# Designing a minibinder against the G10 protein

The target is the G10 protein from Chlamydomonadales.

Target sequence: MSLRRKLKGKKPPEGWELIEEVIEDFEQQLKEAVNEEHEGKRKTELTWKIHRLHWEKNRFIYDLMYQRKVMSRELFEWLVREKVADGSLIAKWRKPGYEILCSMLAIQKGNHNFGTTSHCRVPLRARAKQQRITPDVQTGCISCASGDGK

Starting binder sequence: NREKLRKIFIILFMMIPYSKERAKSTFKRIIKNISSKEGLELFIEVIEEFIEEYEEELDDAEDDGDDDDAEFIRENIEFANEMIEKIRKKLQ

Predicted starting complex, target first:
């Protein structure tokens, strides 16, 4: 279901018209990634693309609301209510240690074979020098701990 | 007013990494709706302030040898100059 059809008949708050086309581009890319057929590729690469697109869409919204402070509270809450924005992930980015968290999956106990968190949550500086830097199997994230993103 | 125009242009800058073409089309729509010469001239002033700020940041990035950051800043300055030219053409 396209974003335009999902929001049909709803009256968006002021400001939506400025970001609508960018958000629709993210939604279209996500739709294409979900439906994309891939021969000769690992299935994880398609999953990683979906996680990256989800992160980028929500990061755009987060930056407008909390970093640049140019988005109204009304528009932000509307985006979360309509499930255009991932309220849980955005809320985590506001907490120390999680400022660039790649996905809620990285910190959910039920999604890890060995207990608590994905290895991408270990800061790059705290890893052994000879340890291979490998992407998380579910998300493709190499590092999202505080300080690793700059 | 000046503050509103600042917020609009910040949003346009945030759009560039995702879709430069949509940022351009959104800008064209916005200036089409500005009916006064004074409003358009104010928008030029606002954009020129951003260019001055980015030129300082470009100098810092070049001094630090941060080529990726410098290239990003140059793209933003180029976009801002293109938008000023669109306003100037509308004023003619």
């Amino acid at each position: 279901m396209s974003l335009r059809r999902k929001l049909k008949g709803k009256k968006p708050p002021e400001g939506w018209e400025l970001i609508e086309e960018v958000i629709e581009d993210f939604e279209q890319q996500l739709k294409e990634a979900v439906n994309e057929e891939h021969e000769g590729k690992r299935k994880t690469e398609l999953t990683w693309k979906i996680h990256r697109l989800h992160w980028e869409k929500n990061r755009f919204i987060y930056d407008l609301m909390y970093q640049r402070k140019v988005m109204s509270r009304e528009l932000f809450e509307w985006l979360v209510r309509e499930k255009v924005a991932d309220g849980s992930l955005i809320a985590k980015w506001r907490k120390p240690g999680y400022e660039i968290l790649c996905s809620m999956l990285a910190i959910q106990k039920g999604n890890h074979n060995f207990g608590t968190t994905s290895h991408c949550r270990v800061p790059l500086r705290a890893r052994a020098k000879q340890q291979r830097i490998t992407p998380d199997v579910q998300t493709g994230c190499i590092s999202c701990a505080s300080g690793d993103g700059k | 007013n000046r503050e509103k125009l600042r917020k609009i242009f910040i949003i346009l800058f945030m759009m560039i990494p995702y879709s430069k073409e949509r940022a351009k089309s959104t800008f064209k729509r916005i200036i089409k709706n500005i009916s006064s010469k004074e409003g358009l001239e104010l928008f030029i002033e606002v954009i020129e302030e951003f260019i001055e700020e980015y030129e300082e940041e470009l100098d810092d990035a070049e001094d630090d040898g941060d080529d990726d950051d410098a290239e990003f800043i140059r793209e933003n300055i180029e976009f801002a100059n293109e938008m000023i030219e669109k306003i100037r053409k509308k004023l003619q």

All structures here are computed, and every effect on binding is a prediction that no experiment has checked.

## 1. M15Q

In the starting design, M15 on the binder's first helix rests against the target's V22 and F60. Replacing it with glutamine brings a large predicted gain, and this candidate becomes the incumbent.

Q15 keeps both contacts and adds a hydrogen bond to the backbone of target L18. Elsewhere, binder I8 now meets target L18, and binder Y18 reaches target E56. Glutamine probably suits the site because it offers roughly methionine's reach while ending in an amide that can pair with the backbone.

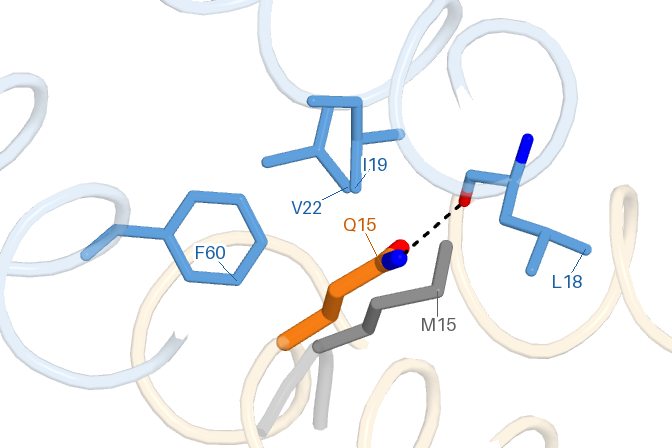
M15Q beside target L18, I19, V22 and F60, with the old side chain gray, the new one orange and target residues blue. Only one of the repeated predictions is pictured each time, with dashes for its possible hydrogen bonds; the text counts only contacts that most of the models share.

## 2. I10T/E21R

Binder I10, on helix 1, lies against target R68 and V70, while the binder's E21, on helix 2, has no lasting contact with the target. The pair is expected to help, and both substitutions are carried forward.

T10 touches the same two residues, and binder R21 stays off the interface. A smaller, more polar residue may suit the neighborhood of the charged target R68, or the added positive charge may complement the target's acidic residues. Neither substitution can be credited alone.

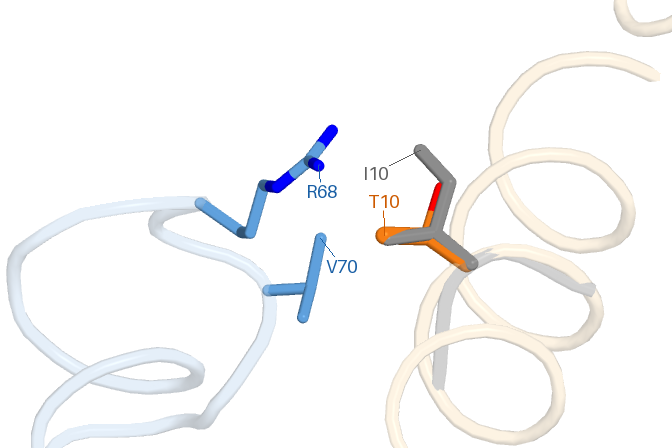
I10T with target R68 and V70.

## 3. K7Y/T26F

This candidate puts aromatic rings at binder K7, which touches target V70 from helix 1, and binder T26, which touches target L18 from helix 2. The predicted loss is large, so the incumbent stays.

The binder can no longer be placed reliably on the target. One or both rings may be too bulky for the space available.

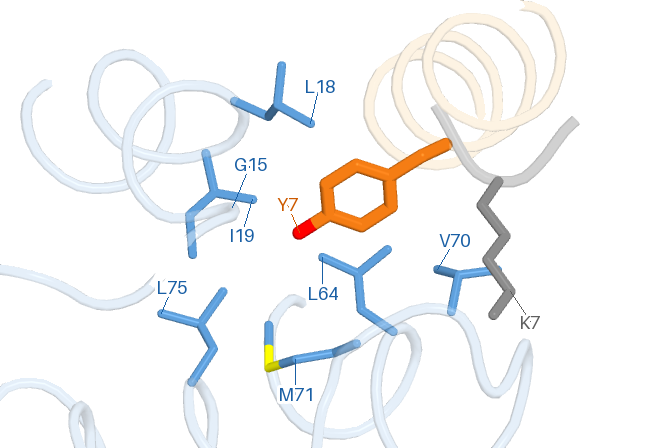
K7Y among target residues including L18, I19, L64, V70 and M71.

## 4. R29I

Binder R29, on helix 2, hydrogen-bonds to the backbone of target E17 and forms a salt bridge with target E21. Isoleucine here is expected to hurt greatly and is not kept.

I29 makes no persistent target contact, and binder M14 also loses touch with target F60 and D63. The likely cause is that a short hydrocarbon side chain can replace neither of arginine's polar links.

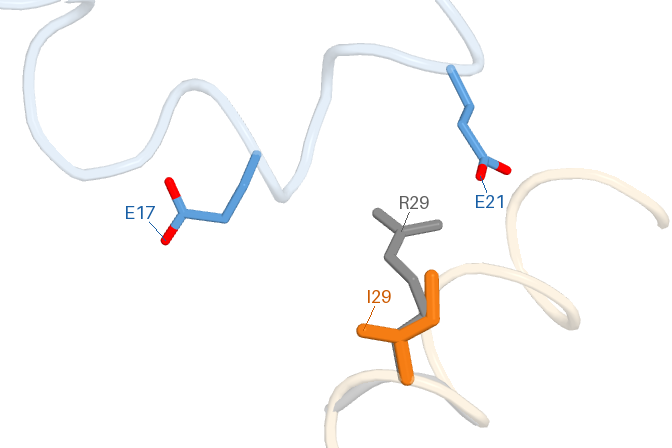
R29I with target E17 and E21.

## 5. Q15W/S25N

Binder Q15 bonds to the backbone of target L18 and sits against V22 and F60, while binder S25, on helix 2, hydrogen-bonds to target E21. Changing them to tryptophan and asparagine gives a large predicted loss.

No dependable bound arrangement emerges. Tryptophan may overfill a site that accepts the slimmer methionine and glutamine, although S25N could also disturb the serine's bond.

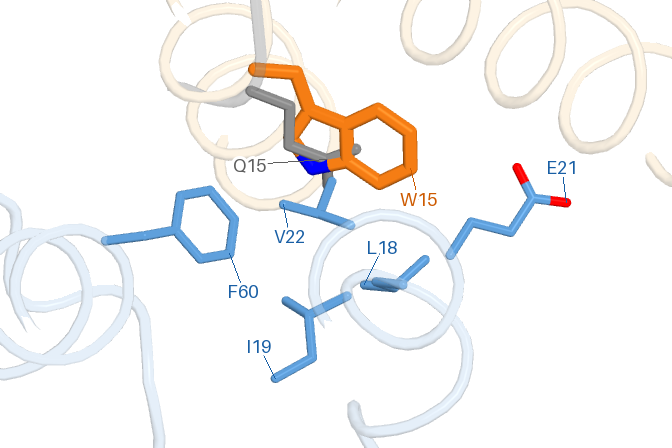
Q15W with target L18, I19, E21, V22 and F60.

## 6. I8M/L12Q

Both positions lie on the binder's first helix, where I8 presses on target L18 and L12 only grazes it. Together the substitutions are expected to hurt badly.

The binding geometry becomes uncertain. A flexible methionine and a polar glutamine may offer target L18 a poorer hydrophobic surface, or may unsettle the binder's own fold.

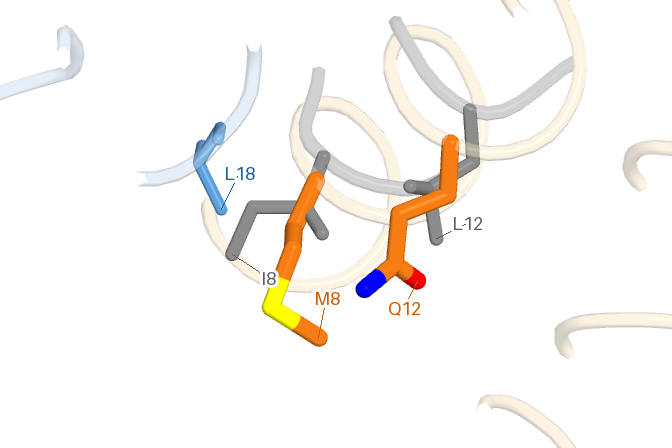
I8M/L12Q with target L18.

## 7. Y18F

Binder Y18, on helix 1, nestles against target F26, E56 and F60. Phenylalanine removes only its hydroxyl, and the result is a predicted loss, so tyrosine stays.

F18 retains all three neighbors, so the contacts do not explain the difference. Perhaps the hydroxyl suits the polar edge of this aromatic patch.

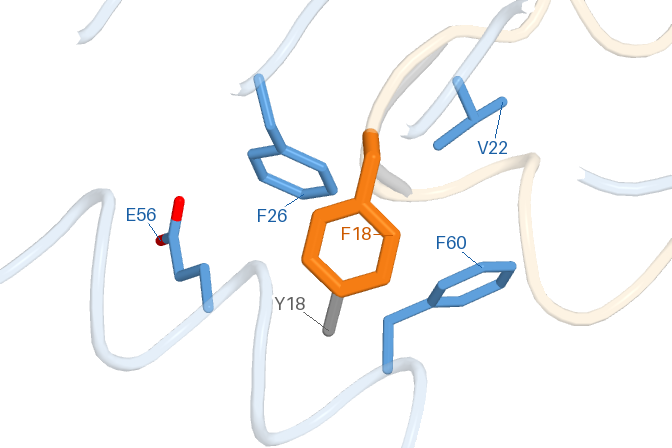
Y18F with target V22, F26, E56 and F60.

## 8. I11F/R29Y

Binder I11, on helix 1, fits among target L18, L64 and V70, and binder R29 links to target E17 and E21. Making both aromatic leads to a large predicted loss.

The model cannot settle on a placement. Phenylalanine may crowd the hydrophobic patch, but losing arginine was already costly in candidate 4 and could account for this result alone.

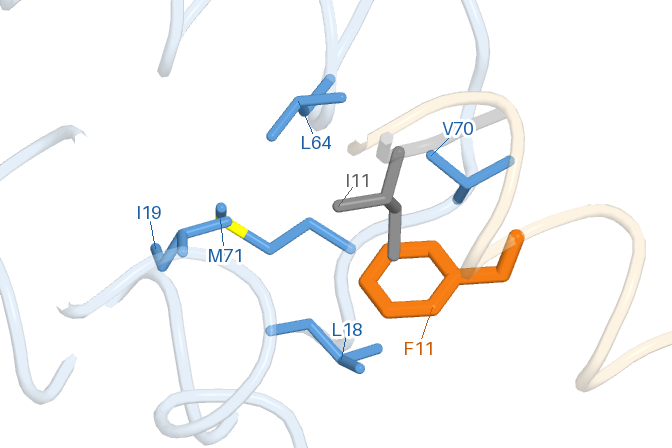
I11F, laid onto the earlier design's pose, with target L18, I19, L64, V70 and M71.

## 9. M14E/K20L

Binder M14, on helix 1, contacts target F60, D63, L64 and R68, whereas binder K20, on helix 2, has no regular partner on the target. This candidate yields a predicted gain and becomes the incumbent.

Binder E14 still leans on target L64 and R68 and now forms a salt bridge with R68. It also lies near the like-charged target D63, and binder R22 loses contact with target D25. The bridge plausibly outweighs these costs, but K20L may contribute too, perhaps through the binder's fold.

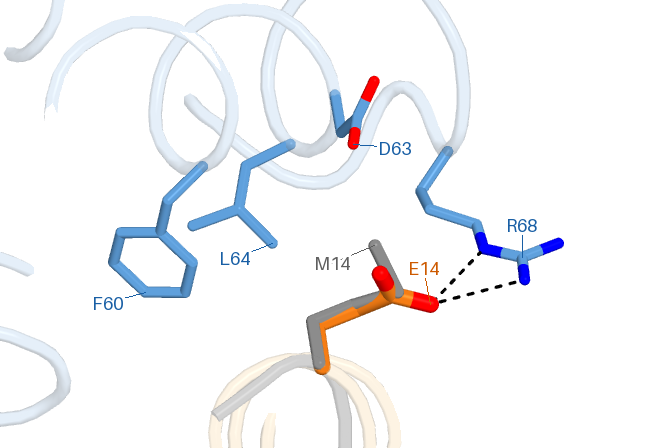
M14E with target F60, D63, L64 and R68.

## 10. F13Y

Binder F13 sits on helix 1 without consistently touching the target. Adding a hydroxyl to make tyrosine is expected to hurt, and the incumbent stands.

Y13 just brushes target R68. It might disturb that arginine's pairing with binder E14, but so faint a contact does not establish a cause.

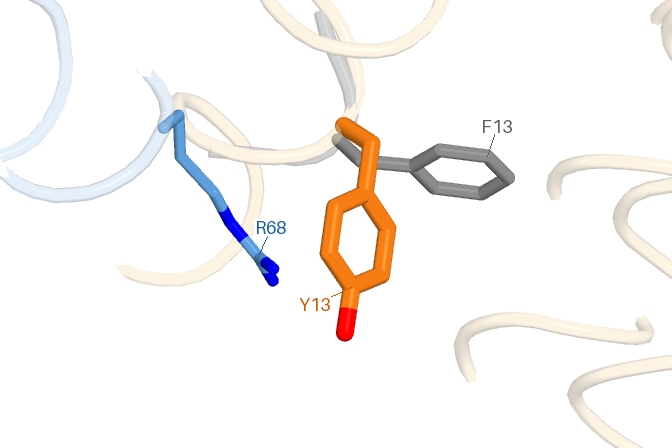
F13Y with target R68.

## 11. K7R/F13Y

Here the same substitution at binder F13, off the interface, is combined with arginine in place of binder K7, which lies against target V70. A large predicted loss follows.

R7 still meets target V70, and Y13 again skims target R68. Since F13Y alone costs less, K7R appears to add a penalty in this setting despite preserving the charge. The contacts do not show why.

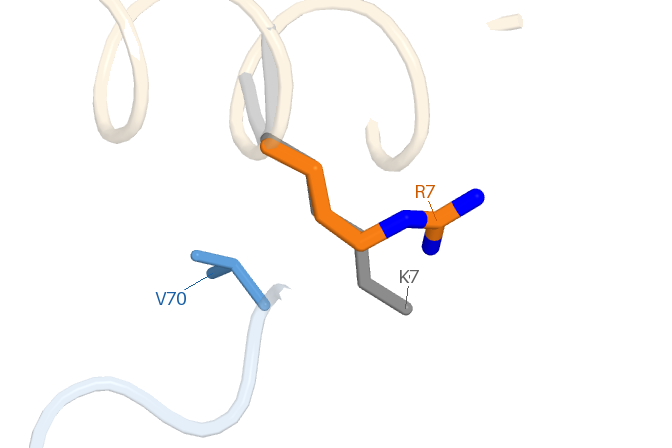
K7R with target V70.

## 12. R22P

Binder R22, on helix 2, lies along target E21 and V22. Proline at this position is expected to hurt severely.

The complex has no trustworthy model. Proline lacks the backbone NH that a helix uses for hydrogen bonding, so it probably distorts helix 2 as well as removing arginine's contacts.

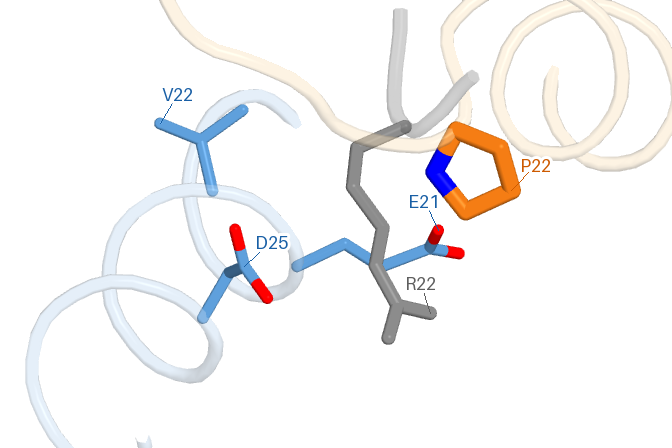
R22P, laid onto the earlier design's pose, with target E21, V22 and D25.

## 13. S19F/S25A

Binder S19, in the loop between the first two helices, lightly touches target D25, and binder S25 hydrogen-bonds to target E21. Replacing them with phenylalanine and alanine produces a large predicted loss.

Where the binder would sit is now unclear. Alanine cannot make serine's side-chain bond, and phenylalanine may crowd the loop. Both candidates that alter S25 fare poorly, but each carries a second substitution.

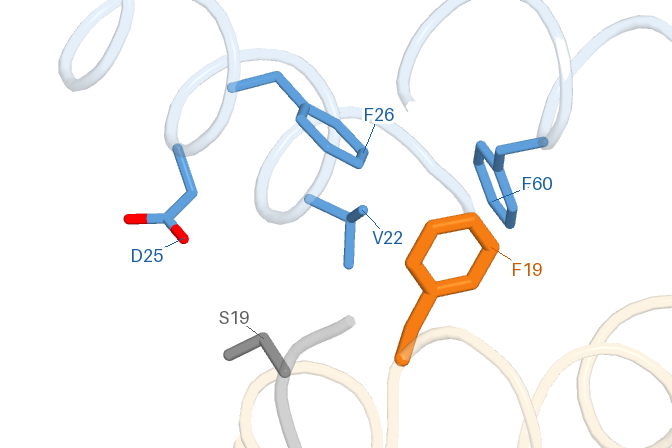
S19F, laid onto the earlier design's pose, with target V22, D25, F26 and F60.

## 14. E14Q/R22N

Neutral amides replace binder E14, which bridges to target R68 and touches L64, and binder R22, which contacts target E21 and V22. The combination is expected to hurt greatly.

No convincing binding mode is found. Glutamine gives up the salt bridge, but uncharged methionine supported a complex at this position earlier, so the shorter side chain at binder position 22 may share the blame.

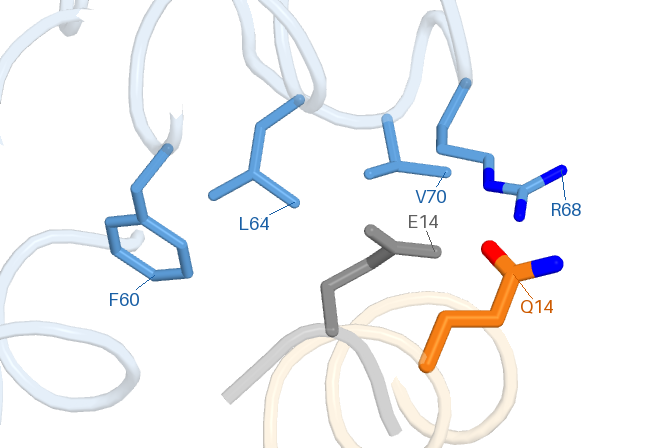
E14Q, laid onto the earlier design's pose, with target F60, L64, R68 and V70.

## 15. E14S/R29K

Binder E14, the partner of target R68, becomes serine, and binder R29, linked to target E17 and E21, becomes lysine. The outcome is a large predicted loss.

S14 only grazes target F60, D63, L64 and R68, and K29 holds no stable contact. Binder S25 loses its bond to target E21, while binder T26 and I30 come away from target L18. Target R68 gains a contact with binder F50 and a salt bridge with binder E53, which evidently do not compensate.

This pattern suggests that helix 2 shifts away from the target. Lysine may be unable to reproduce arginine's forked hydrogen bonding, though E14S could also drive the shift.

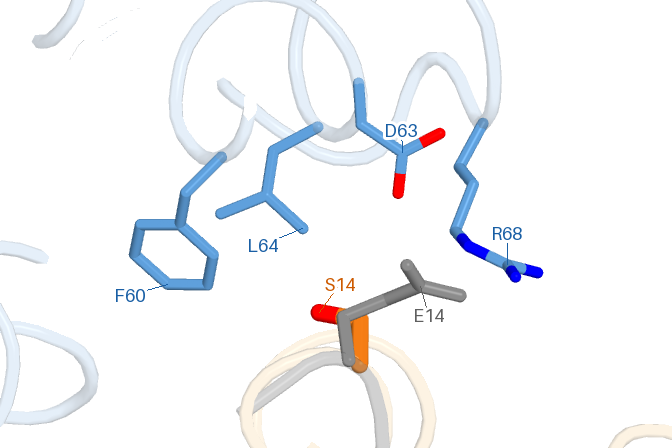
E14S with target F60, D63, L64 and R68.

## 16. E14R/Q15H

These binder neighbors both make polar links, E14 to target R68 and Q15 to the backbone of target L18. Arginine and histidine in their places are expected to hurt substantially.

The binder's position is left unresolved. Arginine may repel target R68, and histidine's rigid ring may miss the bond that glutamine reaches. The two effects cannot be separated.

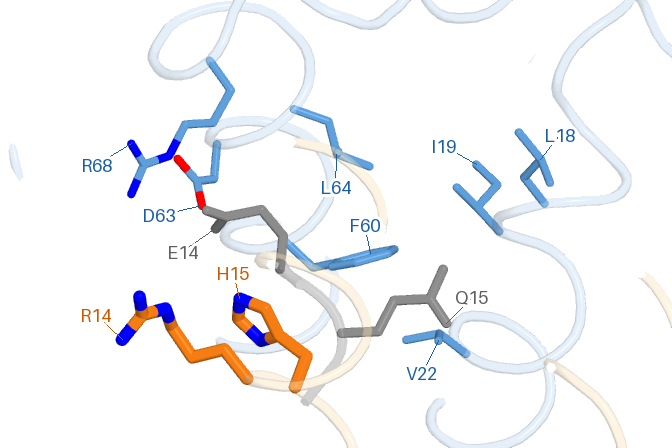
E14R/Q15H with target residues including L18, V22, F60, D63 and R68.

## 17. E78D

Binder E78, on helix 4, makes no sustained contact with the target. Shortening it to aspartate leaves predicted binding essentially unchanged, and the incumbent is retained.

D78 also stays clear of the target, which probably explains why this conservative substitution matters so little.

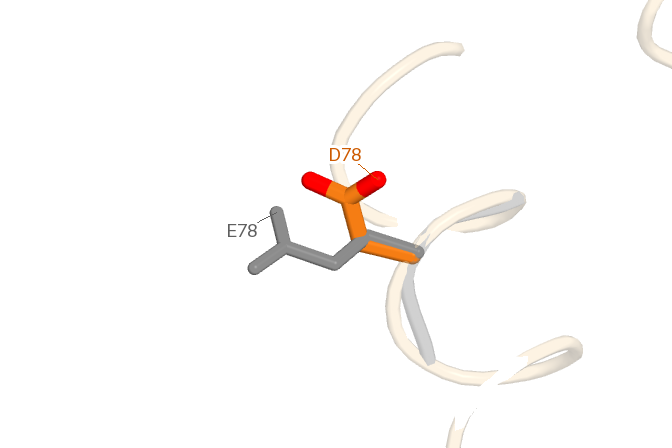
E78D, with no target residue close enough to be drawn.

## The final design

The best design is candidate 9, which carries I10T/M14E/Q15Q's inherited and new changes; written against the start, these are I10T/M14E/M15Q/K20L/E21R. It shows a large predicted gain over the starting binder, and its interface is modeled with confidence.

Final binder sequence: NREKLRKIFTILFEQIPYSLRRAKSTFKRIIKNISSKEGLELFIEVIEEFIEEYEEELDDAEDDGDDDDAEFIRENIEFANEMIEKIRKKLQ

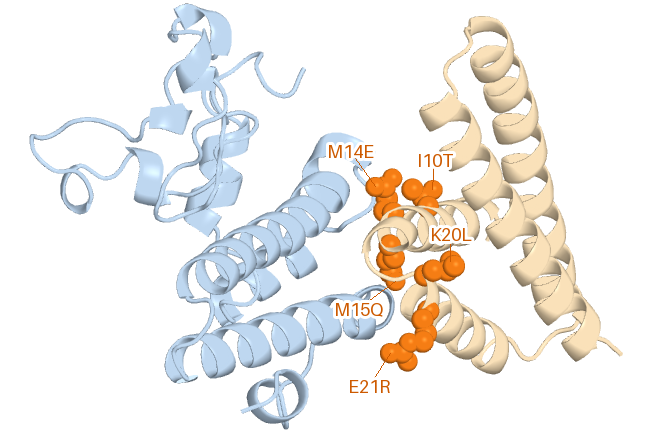
The whole final complex, with the target pale blue, the binder pale orange and side chains that differ from the start as orange spheres.

## What this target wants from a binder

The predictions favor two helices that combine hydrophobic packing with well-placed polar links. On binder helix 1, I8 and I11 supply aliphatic surface for target L18, with I11 also meeting target L64 and V70. Binder K7 and T10 cover target V70, and binder K4 forms a salt bridge with target E14.

Glutamine at binder position 15 is the clearest single improvement, packing against target V22 and F60 while bonding to the L18 backbone. Tyrosine is preferred to phenylalanine at binder position 18, beside target F26 and F60. Glutamate at binder position 14 pairs with target R68, although its predicted benefit, like that of T10, is seen only alongside another substitution.

On binder helix 2, the predictions favor arginine at position 29 to engage target E17 and E21. Binder R22 and the small, hydrogen-bonding S25 also meet target E21, while binder T26 and I30 lie against target L18.

The predictions argue against replacing binder R29, putting proline at position 22 or adding a hydroxyl to F13. Every candidate that puts an aromatic ring in place of a nonaromatic interface residue shows a large predicted loss, though each has two substitutions. Even exchanges between lysine and arginine at binder positions 7 and 29 call for caution, since keeping the charge may not preserve the fit.